Side-chain substitutions in a nanobody against an outer membrane efflux family protein

The target is an outer membrane efflux family protein, or a portion of one: MDQAQCSIGANQMNYSILAETELNQKISLFQKAVEAYVLNRTLENSMALAKAKAELAAFVLRGV

The starting nanobody, numbered sequentially rather than by an antibody scheme, is: EVQLVESGGGLVQPGRSLTLSCAASGFTVSTYVMGWYRQAPGKQRELVAAIVGDFTLYADSVKGRFTISRDNAKNSIYLQMNSLRPEDTALYYCAARASAGRSWYWGQGTQVTVSS

A model of the two together, with the target as the first chain:
């Protein structure tokens, strides 16, 4: 039943699951960039942190 | 159907605090991107704060003074506004988007006026 039910609604469930996965990936990338910057405050790590934050903010604010 | 009802606006003196509330219906706030936007007369609407999951985002002009929060039991979000300044005067809107969606729902707004 679960496999048949998942198949019937797969596109809408998969779309929602992919969006939640994308959000979690962007949050994880941001958190790792923070950790890297805290450990070593190089220009490279600062730029990576800024980029990761900007990408997460863009996803959060899309459609505005 | 989706509804967002803001409350808590008013007239306050500079340096004081105010808490805005947004009660949501028709969806669960924990599954949406939620935010506060503001618009002053003659200006474009601008982001104040947004929350999704454990991530929060603030405009630079309010960072350190304003705090967005979510109460899942009351299906509501809040904006704690401290150290208010005259430039914070605006109509404040609650806004919501499904995490997978691209369309935003907006409340009617609550007026905040900071004046000595």
């Amino acid at each position: 039943m679960d496999q048949a039910q998942c198949s019937i609604g797969a596109n809408q469930m998969n779309y929602s699951i992919l969006a939640e996965t994308e959000l979690n990936q962007k949050i994880s990338l941001f958190q790792k960039a923070v950790e890297a910057y805290v450990l070593n405050r190089t220009l490279e790590n600062s730029m990576a942190l800024a980029k990761a934050k900007a990408e997460l903010a863009a996803f959060v604010l899309r459609g505005v | 159907e989706v509804q967002l009802v803001e409350s808590g606006g008013g007239l306050v003196q500079p340096g004081r605090s105010l808490t805005l509330s947004c009660a949501a219906s028709g969806f669960t706030v924990s599954t949406y991107v939620m935010g506060w936007y503001r618009q002053a007369p003659g200006k474009q609407r601008e982001l104040v704060a947004a929350i999704v999951g454990d991530f929060t985002l603030y405009a630079d002009s309010v960072k350190g003074r304003f705090t967005i929060s979510r109460d899942n039991a009351k299906n509501s979000i809040y904006l704690q506004m401290n150290s208010l300044r005259p430039e914070d005067t605006a109509l404040y809107y609650c806004a919501a988007r499904a995490s997978a969606g691209r369309s935003w729902y907006w409340g009617q707004g609550t007026q905040v006026t900071v004046s000595s």

All structures here are computer models, and every effect on binding is predicted from them rather than measured.

The first candidate carries R102E in the binder's CDR3 loop. The starting design has no reliable placement on the target, so the arginine's partners are unknown. The charge reversal is disfavored by the calculation. The placement stays uncertain, leaving no contacts to explain why.

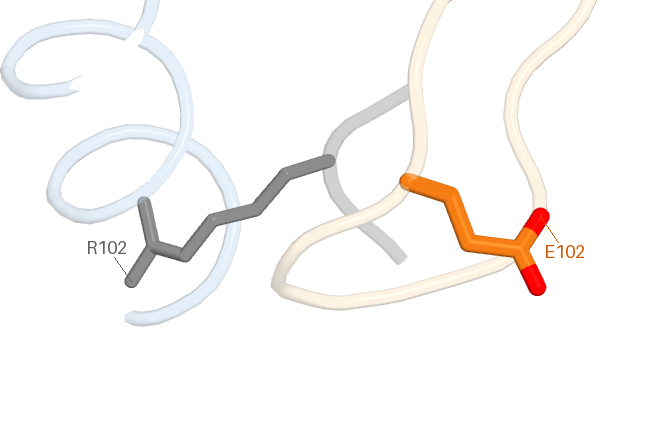
R102E, with the old binder overlaid on the new pose, the old side chain gray and the new orange; target residues, otherwise blue, are too distant to draw. Only one of the repeated predictions is pictured each time, with dashes for its possible hydrogen bonds; some don't hold up in repeat predictions, and the text doesn't count them.

G101T gives the neighboring CDR3 glycine, whose partners are also unknown, a branched side chain. The calculation disfavors it. The model again offers no dependable interface to interpret, and the starting design remains the current lead.

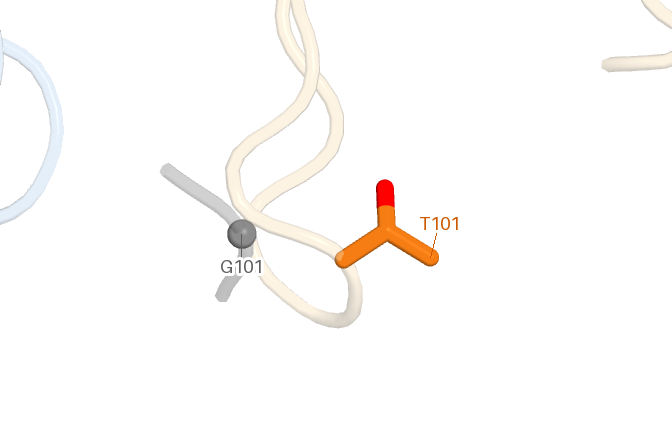
G101T, with the old binder overlaid on the new pose and no target residue near enough to draw.

In CDR2, G53R replaces another glycine with no assignable contacts. This candidate is favored by the calculation and becomes the current lead. The nanobody now takes a defined position, with R53 lying against the target's helical residues L23 and I27 and hydrogen bonding to its N24. Arginine probably suits this mixed patch because it combines a nonpolar stem with a polar tip.

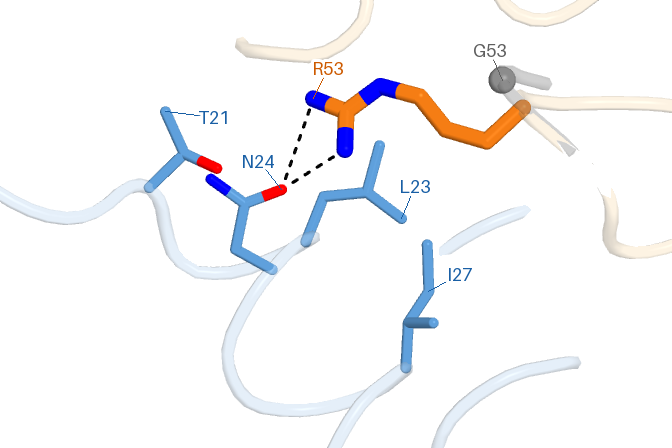
G53R beside target residues T21, L23, N24 and I27.

V33L lengthens a CDR1 side chain that rests against the target's V60. It is strongly disfavored by the calculation, and the defined placement is lost. Leucine is also hydrophobic, so the likely problem is its size and shape.

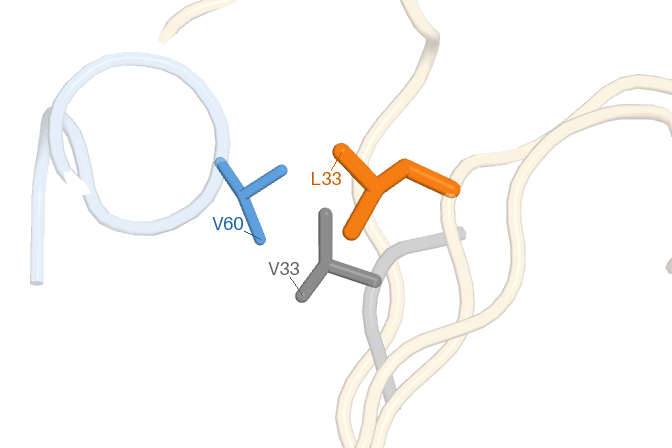
V33L beside target residue V60.

R97S shortens a CDR3 arginine that hydrogen bonds to the target backbone at F59, V60 and R62, and lies against R62 despite their shared positive charge. The calculation disfavors this heavily, and no reliable complex remains. The backbone bonds apparently matter more than any relief from charge repulsion.

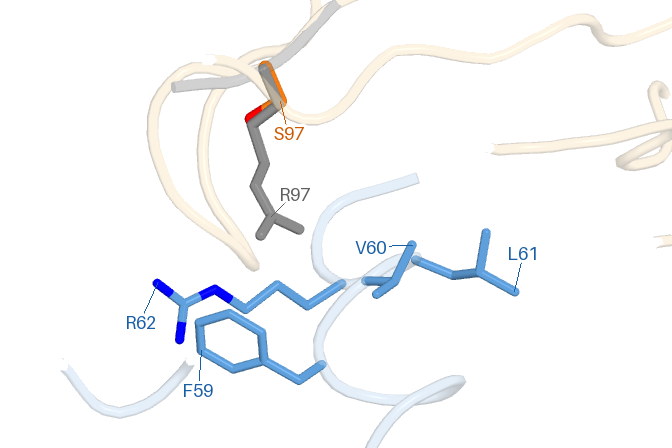
R97S overlaid on the earlier pose, with target residues F59, V60, L61 and R62.

S99T adds a methyl group to a CDR3 serine that only grazes the target's L23, F59 and R62. Favored by the calculation, it joins G53R in the current lead. T99 settles against the target's L23, and this closer fit may outweigh the loss of a contact between the binder's W106 and the target's V64.

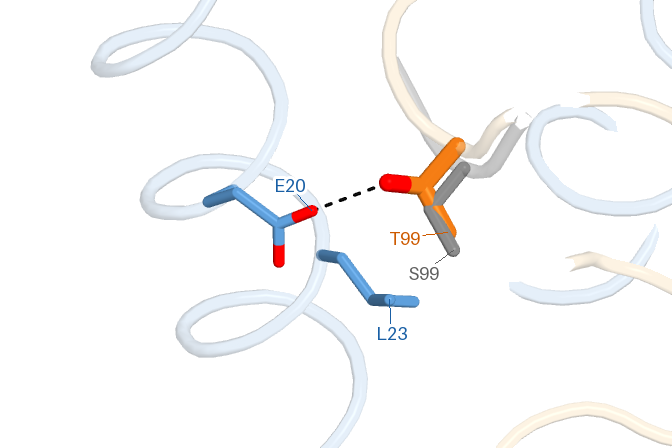
S99T, with the old binder overlaid on the new pose, near target residues E20 and L23.

V33P puts proline in place of the CDR1 valine touching the target's V60. The result is strongly disfavored, with no trustworthy placement. Proline restricts the backbone and lacks an amide hydrogen, so it may distort the loop as well as the contact.

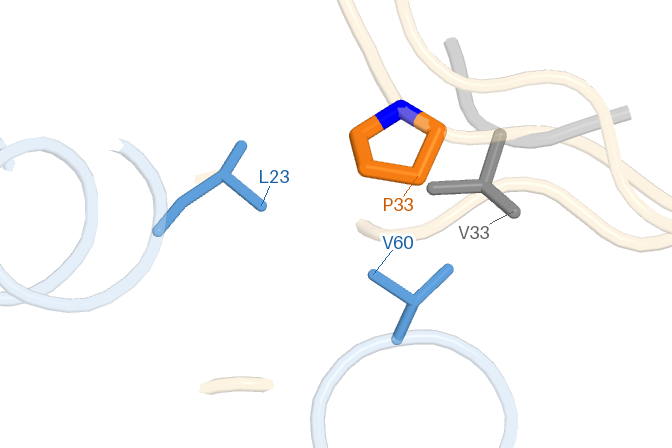
V33P beside target residues L23 and V60.

W104S exchanges a CDR3 tryptophan for serine. The tryptophan covers the target's L61, G63 and V64, where a helix gives way to the tail, and hydrogen bonds to the backbone of its R62. The calculation disfavors the exchange by a wide margin. The binder's position becomes uncertain, suggesting that the large ring helps anchor it.

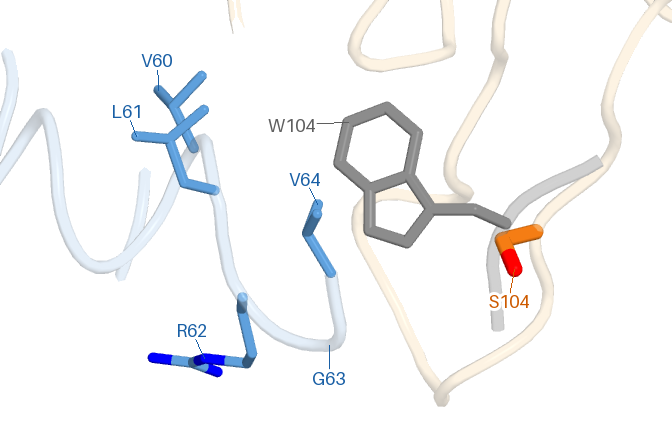
W104S overlaid on the earlier pose, with target residues V60 through V64.

With R97I, a branched hydrocarbon replaces the binder arginine bonded to the target backbone at F59, V60 and R62. This candidate is strongly disfavored and cannot be placed reliably. A likely cause is that isoleucine's side chain donates no hydrogen bonds.

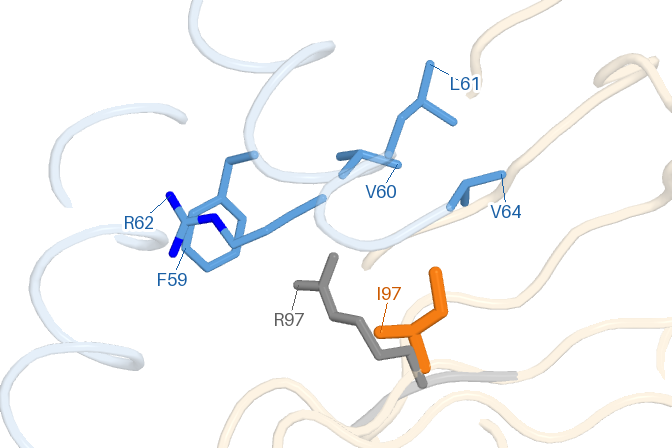
R97I overlaid on the earlier pose, with target residues F59 through R62 and V64.

G101S changes a CDR3 glycine that makes no consistent contact with the target. The calculation favors it, so the current lead now carries G53R/S99T/G101S. Serine finds no lasting partner either, and contacts do not explain the gain. An effect on loop shape is possible, but the earlier threonine was tested in a different background and offers no clean comparison.

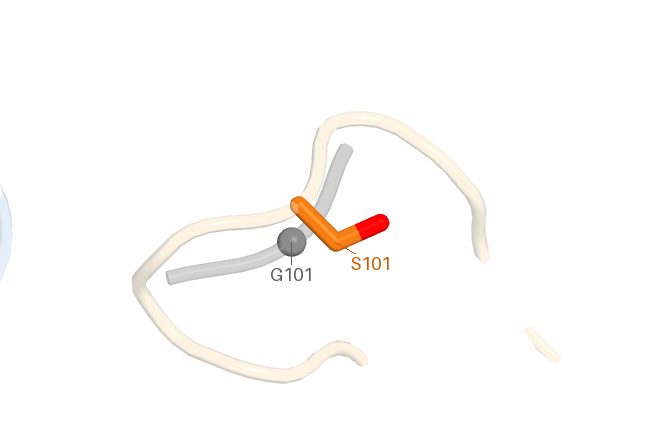
G101S, with no target residue near enough to draw.

R53T alters the CDR2 arginine, which in the current lead forms a salt bridge with the target's E20 alongside its contacts with L23, N24 and I27. The substitution is strongly disfavored by the calculation. Threonine keeps only the I27 contact, and the binder's T99 loses the contacts it has by now with the target's E20 and F59. Arginine's reach and charge seem to support this whole region.

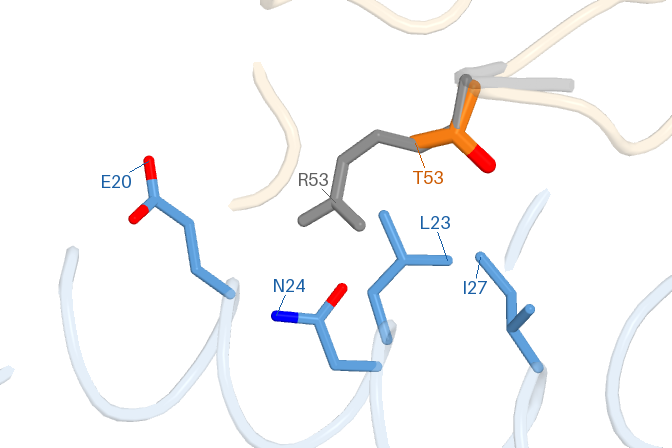
R53T beside target residues E20, L23, N24 and I27.

W104Y substitutes a smaller aromatic ring for the binder tryptophan spanning the target's L61 to V64. The calculation disfavors it. Tyrosine lies against the target's R62, G63 and V64 but leaves L61, and it bonds to the backbone of V60 instead of R62. The binder's R97 loses its own bond to V60, and other contacts shift, so tyrosine appears to fit only by rearranging its surroundings.

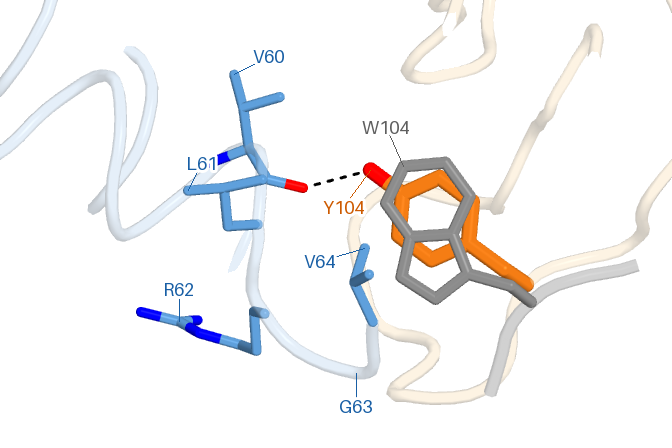
W104Y beside target residues V60 through V64.

W104S returns, now with the binder's S101 present, removing the same ring from the target's L61, G63 and V64. It is again strongly disfavored. This time the complex can be interpreted, and serine merely brushes the target's tail, while the binder's R53 loses touch with the target's I27. New contacts elsewhere, including the binder's Y37 with the target's L61, apparently cannot replace the ring.

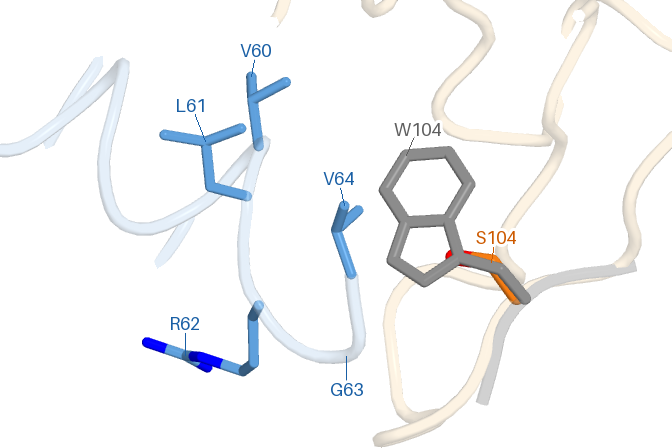
W104S beside target residues V60 through V64.

R97F places an aromatic ring where the binder's arginine bonds to the target backbone and leans against R62. The calculation comes out strongly against it, with no dependable placement. Phenylalanine offers bulk, but this site probably needs hydrogen bond donors.

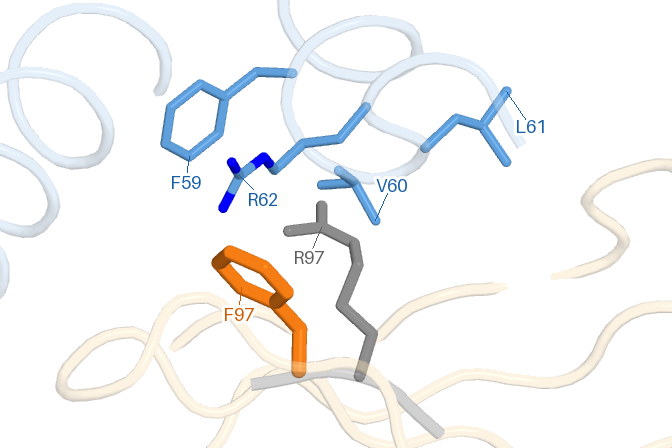
R97F beside target residues F59 through R62.

R97W tries tryptophan in place of the same arginine and its bonds to the target's F59, V60 and R62. This too is heavily disfavored, and the complex is poorly defined. Tryptophan has a donor, but one held in a rigid ring presumably cannot match the spread of donors at arginine's tip.

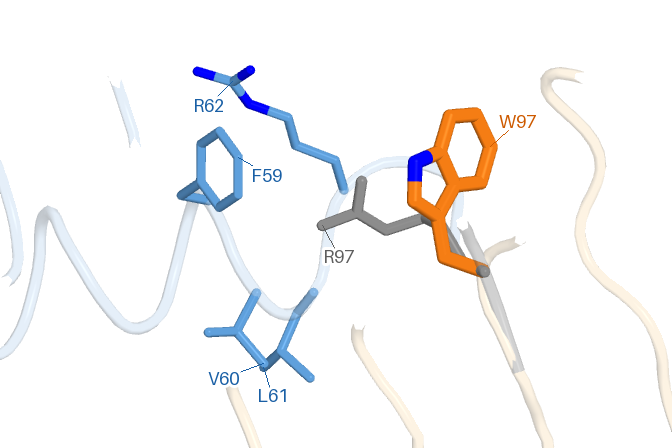
R97W overlaid on the earlier pose, with target residues F59 through R62.

V33I adds a carbon to the CDR1 valine beside the target's V60. It is disfavored by the calculation. Isoleucine reaches the target's F59 as well as V60, but the binder's F55 leaves V60 for the target's I27 and Q31, and the binder's L57 trades the target's L61 for V60. Valine-like branching may explain why the penalty is milder than for leucine or proline, while the added bulk still seems to displace neighbors.

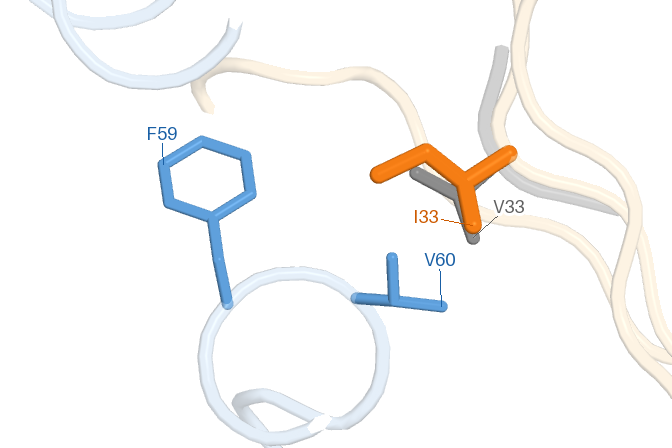
V33I beside target residues F59 and V60.

W104I offers an aliphatic side chain in place of the binder tryptophan that covers the target's L61, G63 and V64. The calculation strongly disfavors it. Isoleucine retains G63 and V64 but loses L61 and the backbone bond to the target's R62. Since tyrosine costs less than isoleucine or serine, the site likely prefers a broad ring that can also donate a hydrogen bond.

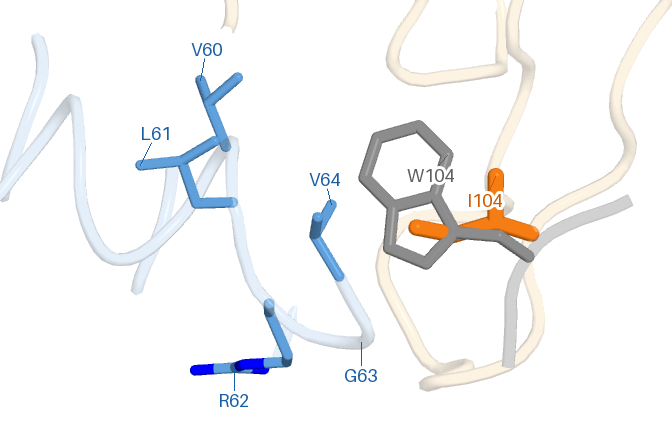
W104I beside target residues V60 through V64.

A100L enlarges a CDR3 alanine that skims the target's Y15, S16 and A19. This candidate is disfavored, and the current lead stands. Leucine makes contact with the target's A19, but the adjacent binder residue T99 loses both its hydrogen bond and its close fit with the target's E20, which is probably a poor trade.

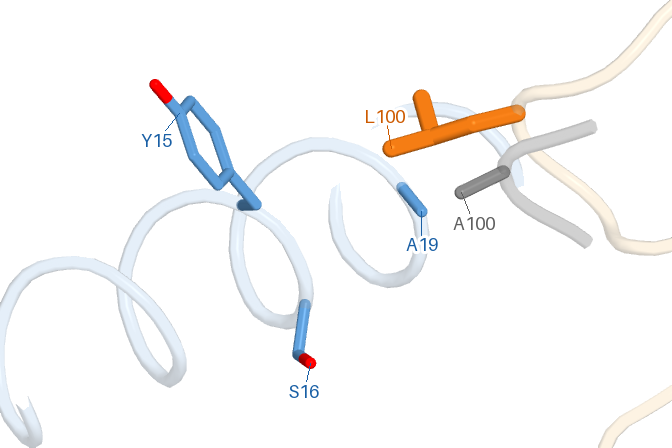
A100L beside target residues Y15, S16 and A19.

The best design overall carries G53R/S99T/G101S. The calculation strongly favors it over the start, and its interface is predicted with moderate confidence. Its sequence is: EVQLVESGGGLVQPGRSLTLSCAASGFTVSTYVMGWYRQAPGKQRELVAAIVRDFTLYADSVKGRFTISRDNAKNSIYLQMNSLRPEDTALYYCAARATASRSWYWGQGTQVTVSS

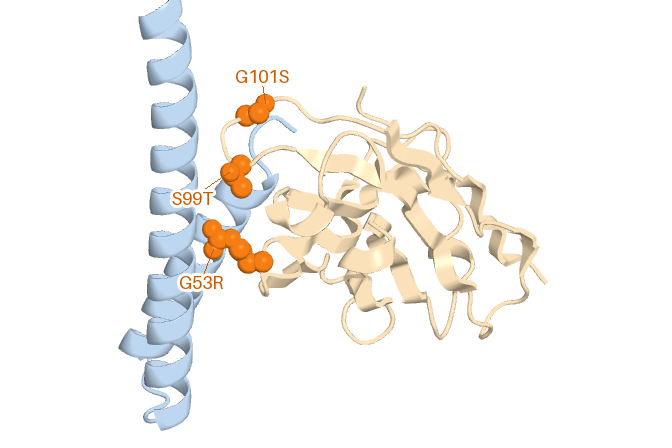
The whole final complex, with the target pale blue, the binder pale orange and the side chains that differ from the start as orange spheres.

The predictions favor a binder that holds two parts of this target. Along the target's F59 to V64, they call for arginine at binder position 97 to bond to the backbone, tryptophan at 104 to supply a broad ring and a hydrogen bond, and a compact valine at 33. Along the target's helix from E20 to I27, they favor arginine at binder position 53, which combines a salt bridge, a hydrogen bond and nonpolar contact, supported by threonine at 99. Serine at binder position 101 is preferred for reasons the contacts do not reveal. The binder's Y37, L47, V52, F55 and L57 add hydrophobic contacts in the model, though none is tested by substitution.

The changes to avoid, according to the predictions, are shortening the binder's R53, replacing its R97 with small or hydrophobic residues, shrinking its W104, and enlarging its V33 or making it proline. Extra hydrophobic bulk also deserves caution: at binder positions 33 and 100, it can gain a local contact while costing others and lowering predicted binding.